User: How can a nanobody grip a site made largely of loops and strands, where exposed backbone and charged groups mingle with greasy side chains? The target is a cupin domain-containing protein from the Terrabacteria group.

Target: MRGGAHGLRADLLRHRNPAETTRRRARSQFPSRKDGDCVQPSARSRQGADQILIPRIDTRLIKIGTAIESPQTGERLIFLSTADSSNGQLFQAELIVKPGPYVVRSHIHPSQEERFVVLEGVYGYQIGNRTGVAQPGEALVCPVGVSHSQWNGGQGILRILYEHRPALTSAEIFFETQFGLSRDGKLSRTGDIKLLQGAVLLQEVGDFIRPSSPPIYVQNALFPMLAAIGRMRGYRARYRKYAIRPA

Starting nanobody: QVQLVESGGGMVQPGGSLRLSCAASGFPISLFPMAWVRRAPGKGPEWVSTIMGPEANTYYADSVKGRFTISRDNAKNTLYLQMNSLKPEDTALYYCARRGPSGFDLGGGGYDYWGQGTQVTVSS

The predicted pose of the binder on its target:
């Protein structure tokens, strides 16, 4: 099996756009939507323990300092702040990337600003139309809704402090599933989530991450159909064996 | 506008060598991860080699390690693939591809621009 150009990416790992900040007023429910009226359905709707309220969210508590690894992409992610630990205000993790050909495929975060602080190594990036590198001590902001891609641009390890504001449990679900697939060798040879698996995952975490292409209106028309096919083939947005939260 | 134009393909005997070139315009080649991808008849795209920006780390598919060398000339904004010890299995249309903001790529591979390709035929 070979997908041309596949050695360089897992496009569903990334985020963020600042243009969406102004939508926060029109959609204040996303950044501060702790209420159950925003049916962020799947991940948050798994628990129906309580009586009258719909705790529509399956709140999972990630132990701060927990690390997960993605061998196919050479990544290690160490959780420092989660949606639960920060009351939805900040997702923060240390991301460690080995030297390798992996490139994070271009994506957007429709609801969050993303910030990177380089701790060690050389950070290659494209954010919008700007391409560059960042060295230790430099910080980058990818505004809400802005397309971006990144890679380890150096010969040693890359360590970055990686942040989203606000924090969404969808981000945690995305990393749980992508890294779990990687440990099982289920990503493509280039580290990408395969199409049908990706379509299913996006139904659950599309408020966190979308591929930069095709245009969103095309994605909204096509991906639900692909997800239906994917679910028939047994793909899921989450797998119990990959769960990183305490039982 | 980004353009990638491959050249240097041709017919060669097994064991021979070719050097492919990819002239890039519209962006500085030194800043982007660049790749060679090939497509054999009746098959899907196969990654061959990548050169990363900016420190120019190089990576190769197992099938070509030791035989192929990717390089670039930043002053000429040109990517190269030196192919030695060619085998009939290397027969393919070879593309230069840029990693960056995605184009329309639902089943593809995350490269946002591709050249037209240059044919390499190893006398089989």
């Amino acid at each position: 099996m070979r997908g041309g150009a596949h050695g360089l990416r897992a496009d569903l790992l990334r985020h963020r756009n600042p243009a969406e900040t102004t939508r926060r007023r029109a959609r204040s429910q996303f950044p501060s939507r702790k209420d159950g009226d925003c049916v962020q359905p799947s991940a948050r709707s798994r628990q129906g323990a309580d009586q009258i309220l719909i705790p529509r969210i399956d709140t999972r508590l990630i132990k701060i300092g927990t690390a997960i690894e993605s061998p196919q992409t050479g990544e290690r992610l160490i959780f420092l702040s989660t949606a639960d630990s920060s009351n939805g205000q900040l997702f923060q993790a240390e991301l460690i990337v080995k030297p390798g050909p992996y490139v994070v495929r271009s994506h957007i975060h429709p609801s969050q600003e993303e910030r990177f602080v380089v701790l060690e190594g050389v950070y290659g990036y494209q954010i919008g139309n700007r391409t560059g590198v960042a060295q230790p001590g430099e910080a980058l902001v990818c505004p809400v809704g802005v397309s971006h891609s990144q890679w380890n641009g150096g010969q040693g390890i890359l360590r970055i402090l990686y942040e989203h504001r606000p924090a969404l449990t969808s981000a945690e679900i995305f990393f749980e599933t992508q890294f779990g697939l990687s440990r099982d060798g289920k990503l493509s040879r280039t580290g990408d989530i395969k199409l049908l698996q990706g379509a299913v995952l996006l139904q659950e975490v599309g408020d966190f991450i979308r591929p930069s292409s095709p245009p969103i209106y095309v994605q909204n028309a096509l991906f639900p159909m692909l997800a239906a096919i994917g679910r028939m083939r047994g793909y899921r947005a989450r797998y119990r064996k990959y769960a990183i939260r305490p039982a | 506008q980004v353009q990638l134009v491959e050249s240097g393909g041709g017919m060669v005997q097994p064991g021979g060598s070719l050097r492919l070139s990819c002239a890039a315009s519209g962006f500085p080649i030194s800043l982007f991860p660049m790749a060679w991808v090939r497509r054999a008849p009746g098959k899907g795209p196969e990654w061959v080699s990548t050169i990363m920006g900016p420190e120019a780390n190089t990576y190769y598919a197992d099938s070509v390690k030791g035989r192929f060398t990717i390089s670039r000339d930043n002053a000429k904004n040109t990517l190269y693939l030196q192919m030695n010890s060619l085998k009939p299995e290397d027969t393919a249309l070879y593309y230069c591809a840029r990693r960056g903001p995605s184009g329309f790529d639902l089943g593809g591979g995350g490269y946002d621009y591709w050249g037209q390709g240059t044919q390499v035929t190893v006398s089989s």

Advisor: It must match shape while satisfying the polar groups it buries. All structures and binding changes here are computed, not measured. Residues belong to the binder unless marked as the target's.

User: In CDR3, Pro101 rests on target Gln126. Is Pro101Gly a downgrade?

Advisor: No, a large predicted upgrade, and it is kept. The binder shifts, Gly101 forms a backbone hydrogen bond with target Ser106, and Ser102 bonds to target Ser212 and Ser213. Glycine probably frees the loop to reach them.

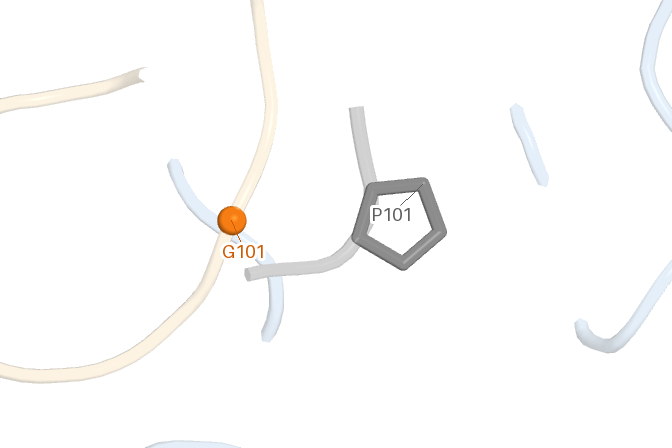
Pro101Gly, with the old residue gray and the new orange; target residues, blue elsewhere, are too distant to appear. Dashes in these pictures mark polar contacts in a single prediction; the description keeps to bonds found in a majority of the models.

User: Pro33 touches target Val103 and Trp151; Phe104 touches target Gly198, Leu202 and Pro211. What affinity change is expected from Pro33Asn with Phe104Asp?

Advisor: A large decrease. No reliable pose emerges, so contacts cannot explain it.

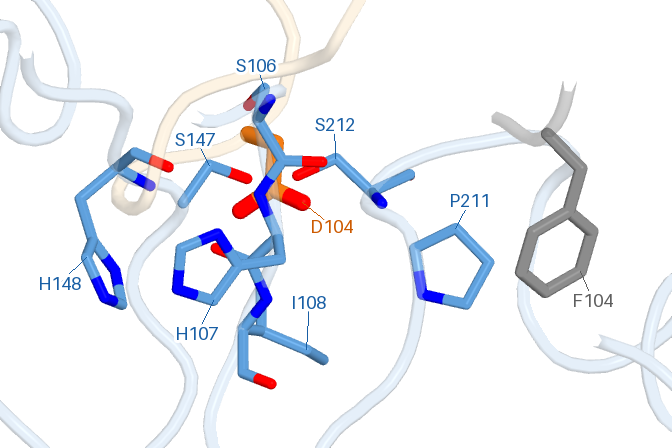
Phe104Asp overlaid on the earlier pose, near target His107, Ile108 and Pro211.

User: Asn57 hydrogen-bonds to target Gly154. What is your verdict on Asn57Met with Phe104Asn, replacing that same ring?

Advisor: Unfavourable; predicted binding falls sharply. Met57 only packs, Asn104 finds no lasting partner, and Gly53 loses its bond to target Trp151. CDR2's anchoring may be weakened.

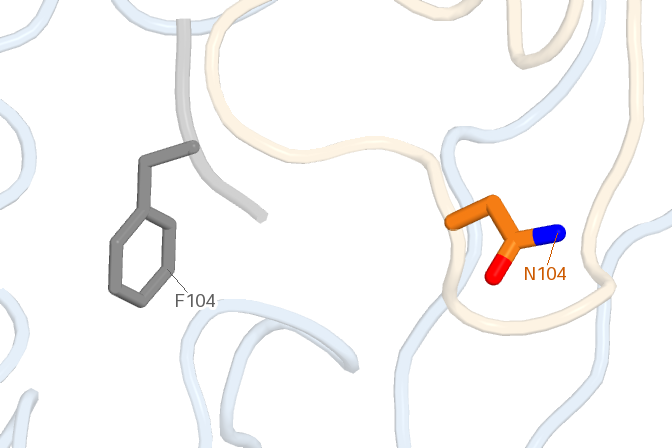
Phe104Asn, with the old binder overlaid on the new pose.

User: Tyr59 bonds to target Gly100 and lies against target Pro101; Gly109 grazes target Arg105 and Thr190. Claim: Tyr59Ile with Gly109Trp binds better. Agree?

Advisor: Disagree; it is predicted to bind far worse. Ile59 still packs and Trp109 reaches target Arg189, but positions 57 and 59 lose hydrogen bonds. Removing the flat ring may matter.

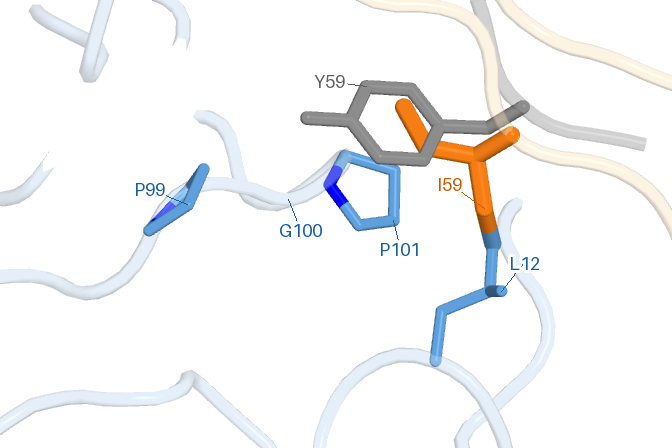
Tyr59Ile beside target Pro99, Gly100 and Pro101.

User: Phe32 contacts target Gln126 and Thr131, Met52 target Pro101 and Trp151, and Arg99 target Pro101 and Val103. Is combining Phe32Asn, Met52Ile and Arg99Val a downgrade?

Advisor: Yes, a large one in the prediction. Ile52 keeps its partners, but Asn32 hardly reaches the target and Val99 loses arginine's hydrogen bond. Either loss could contribute.

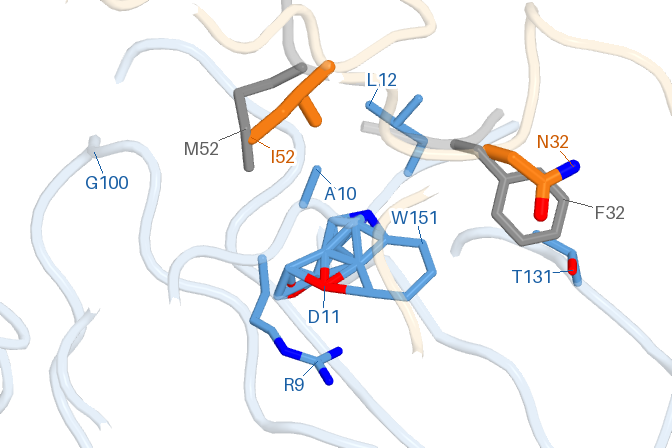
Met52Ile and Phe32Asn near target Gly100, Thr131 and Trp151.

User: Ser102 bonds to target Arg105, Ser212 and Ser213. How should Ser102Ile change affinity?

Advisor: A decrease is expected. Only the backbone bond to target Arg105 survives, suggesting that the hydroxyl matters.

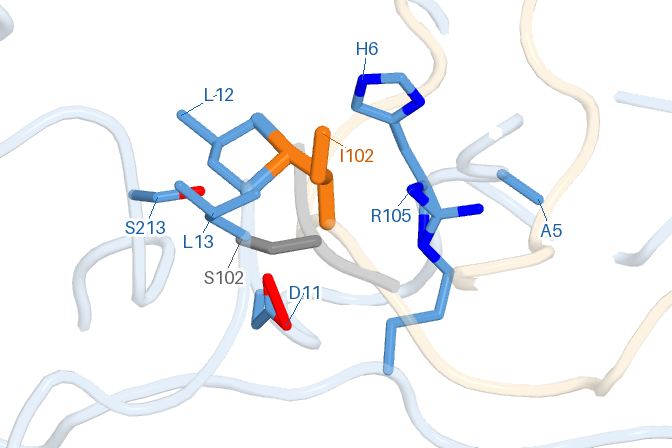
Ser102Ile near target Arg105 and Ser213.

User: Glu55 bonds to target Gly153 and Gln155; Asp105 touches target Ser188. Your verdict on Glu55Met with Asp105Glu?

Advisor: Unfavourable; modelled binding drops. Glu105 gains a backbone bond to target Ile193, while Met55 merely packs, probably a poor exchange for glutamate's hydrogen bonds.

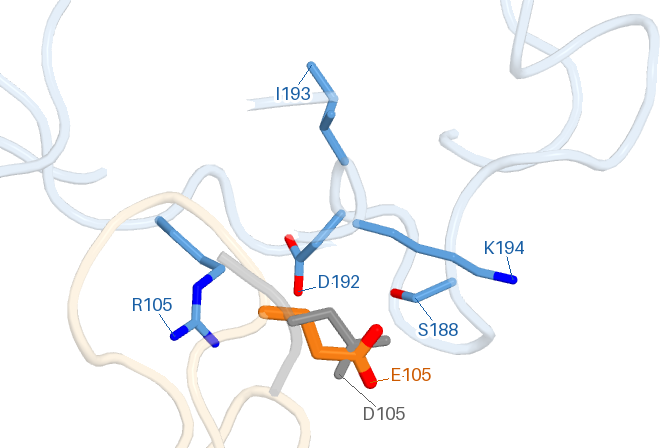
Asp105Glu near target Arg105, Ser188 and Ile193.

User: Tyr59 still bonds to target Gly100, Phe104 meets target Leu202, and Gly109 skims the surface. Claim: Tyr59Phe, Phe104Asp and Gly109Phe together beat the best design so far.

Advisor: Agree, predicted binding improves, and all three carry forward. In a shifted pose, Asp104 hydrogen-bonds to target Ser213, Phe59 covers target Pro99 through Pro101, and Phe109 brushes target Thr190. No mutation earns sole credit, but Phe104 appears dispensable, casting suspicion on Pro33Asn and Asn57Met earlier.

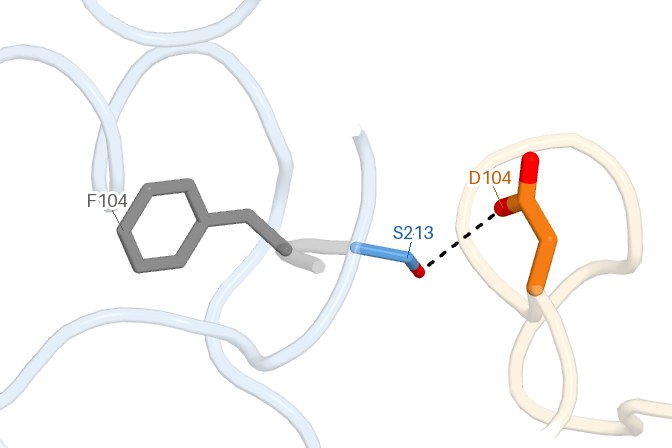
Phe104Asp beside target Ser213, with the old binder overlaid.

User: Gly53 bonds to target Trp151, Gly103 has no lasting contact, and Leu106 touches target Pro214. What is expected from Gly53Asn, Gly103Ser and Leu106Lys?

Advisor: A large decrease in computed affinity. Asn53 adds contacts with target Trp151, but Ser103 hardly engages, Lys106 lets go, and Asp104 loses its bond. Lysine may suit the nonpolar proline poorly.

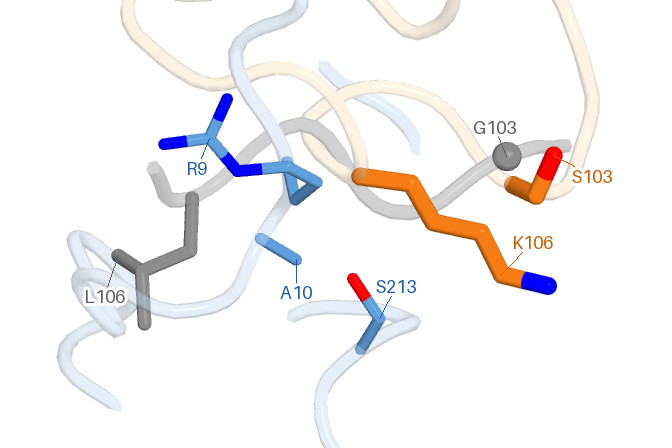
Leu106Lys and Gly103Ser with target Arg9, Ala10 and Ser213.

User: Pro33 sits on target Val103 and Trp151, Glu55 holds target Gly153 through Gln155, and Asp105 now forms a salt bridge with target Arg105. How do you judge Pro33Tyr, Glu55Asn and Asp105Trp?

Advisor: Unfavourable; predicted binding plunges. Without a trustworthy pose, crowding and a lost charge pair are only guesses.

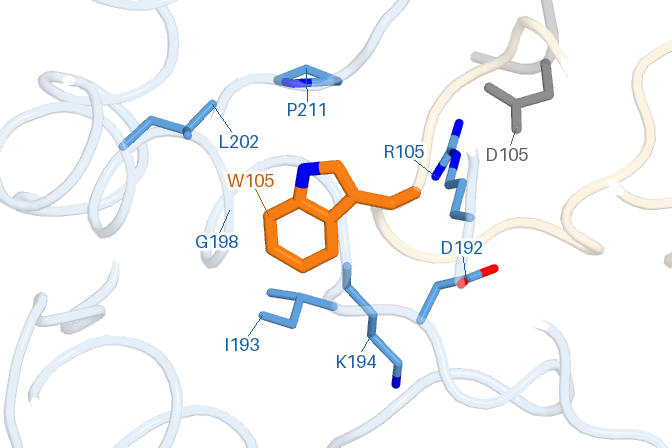
Asp105Trp overlaid on the earlier pose, near target Arg105, Asp192 and Ile193.

User: Ile29 has no stable target contact, and Phe59 covers target Pro99 through Pro101. Claim: Ile29Phe with Phe59Tyr binds better.

Advisor: Agree, it is predicted to, and both are kept. Tyr59 regains its bond to target Gly100. Phe29 stays off the target but might reshape CDR1, since Pro28 now meets target Thr131. This step cannot separate their effects.

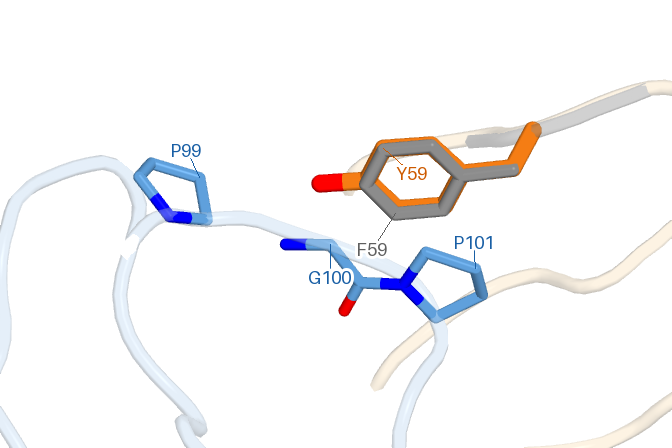
Phe59Tyr beside target Pro99, Gly100 and Pro101.

User: Arg99 now bonds to the backbone of target Val103 and Thr190 and pairs with target Asp192; Phe109 lacks a regular partner. Is Arg99Val with Phe109Gly a downgrade?

Advisor: Yes, a large predicted one. Val99 retains only packing on target Val103, and Gly109 makes glancing contact. Losing arginine's polar network is the likelier cause.

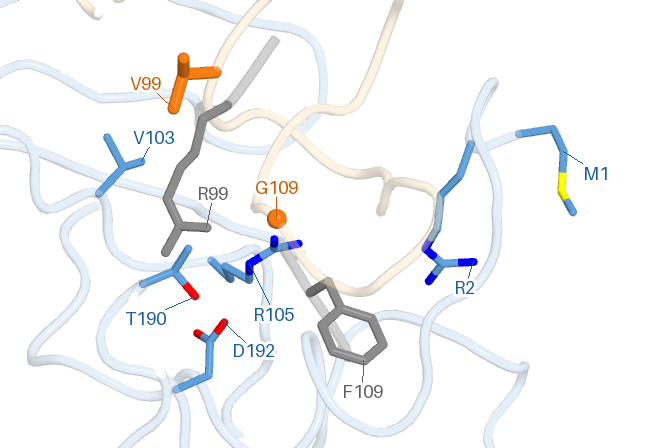
Arg99Val and Phe109Gly near target Val103, Thr190 and Asp192.

User: Beside that arginine, Gly100 grazes target Val103 and Trp151, while Gly108 is unengaged. What affinity change follows Arg99His, Gly100Gln and Gly108Asn?

Advisor: A large predicted decrease. Gln100 bonds to target Ser106 and Asn108 brushes the surface, but histidine, shorter and mostly neutral, probably cannot replace arginine's bonds.

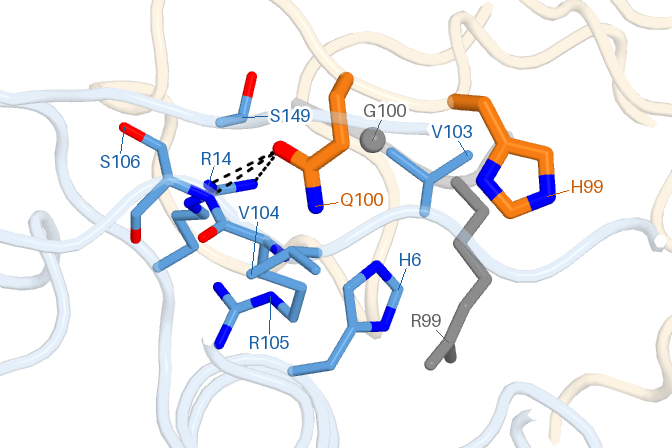
Gly100Gln and Arg99His near target Val103, Arg105 and Ser106.

User: Phe32 nestles against target Gln126, Thr131 and Trp151. Your verdict on Phe32Leu?

Advisor: Unfavourable; computed binding falls steeply. Leucine touches the same residues, but the pose moves and Ser102 loses bonds to target Ser106 and Gln126. The ring may set the docking angle.

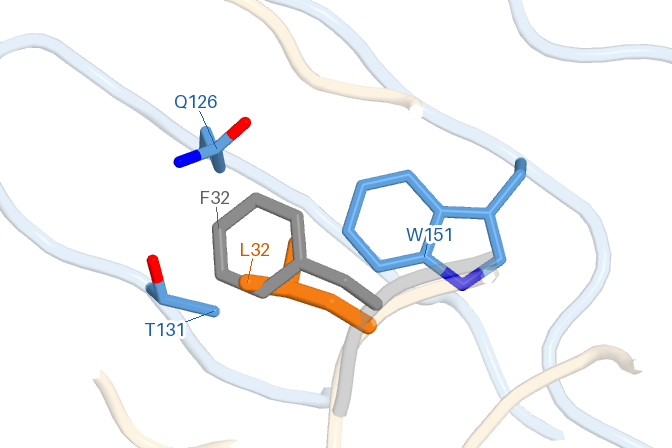
Phe32Leu against target Gln126, Thr131 and Trp151.

User: Glu55 bonds to target Gly153 and Gln155, Gly108 remains free, and Tyr111 grazes target Thr190. Claim: Glu55Gly, Gly108Asp and Tyr111Phe improve binding.

Advisor: Disagree; predicted binding is far worse. None of the new residues engages firmly, and Met52 and Gly53 release target Trp151. Glu55 may hold CDR2 in place.

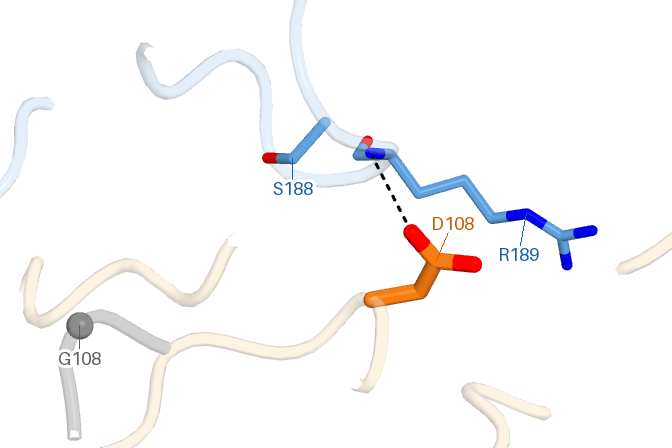
Gly108Asp near target Ser188 and Arg189.

User: Which design is best overall?

Advisor: The one carrying Ile29Phe, Pro101Gly, Phe104Asp and Gly109Phe, with a confidently modelled interface and far better predicted binding than the start.

Final sequence: QVQLVESGGGMVQPGGSLRLSCAASGFPFSLFPMAWVRRAPGKGPEWVSTIMGPEANTYYADSVKGRFTISRDNAKNTLYLQMNSLKPEDTALYYCARRGGSGDDLGGFGYDYWGQGTQVTVSS

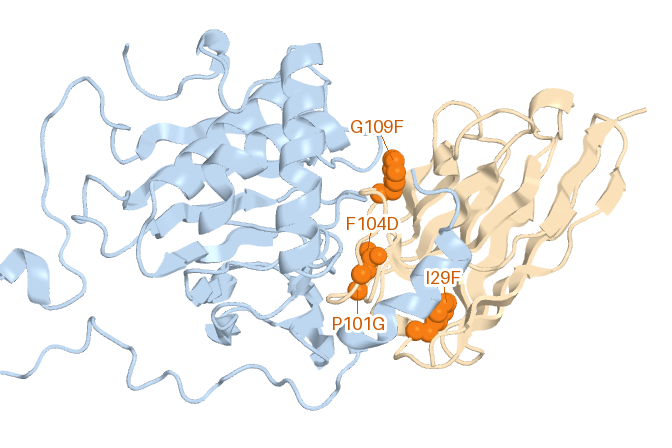
The final complex, target pale blue and binder pale orange, with changed side chains as orange spheres.

User: What does this target want from a binder?

Advisor: The predictions favor nonpolar packing by Phe32, Pro33 and Met52 around target Trp151, supported by hydrogen bonds from Gly53, Glu55, Asn57 and Tyr59. In CDR3 they favor flexible Gly101, a small hydroxyl side chain at 102, and complementary charges: Arg99 for target Asp192, Asp105 for target Arg105.

Single mutations argue most clearly against proline at 101, isoleucine at 102 and leucine at 32. Combined mutations suggest, less certainly, avoiding replacements for Pro33, shorter residues at 99, loss of the ring at 59, and loss of polar side chains at 55 and 57.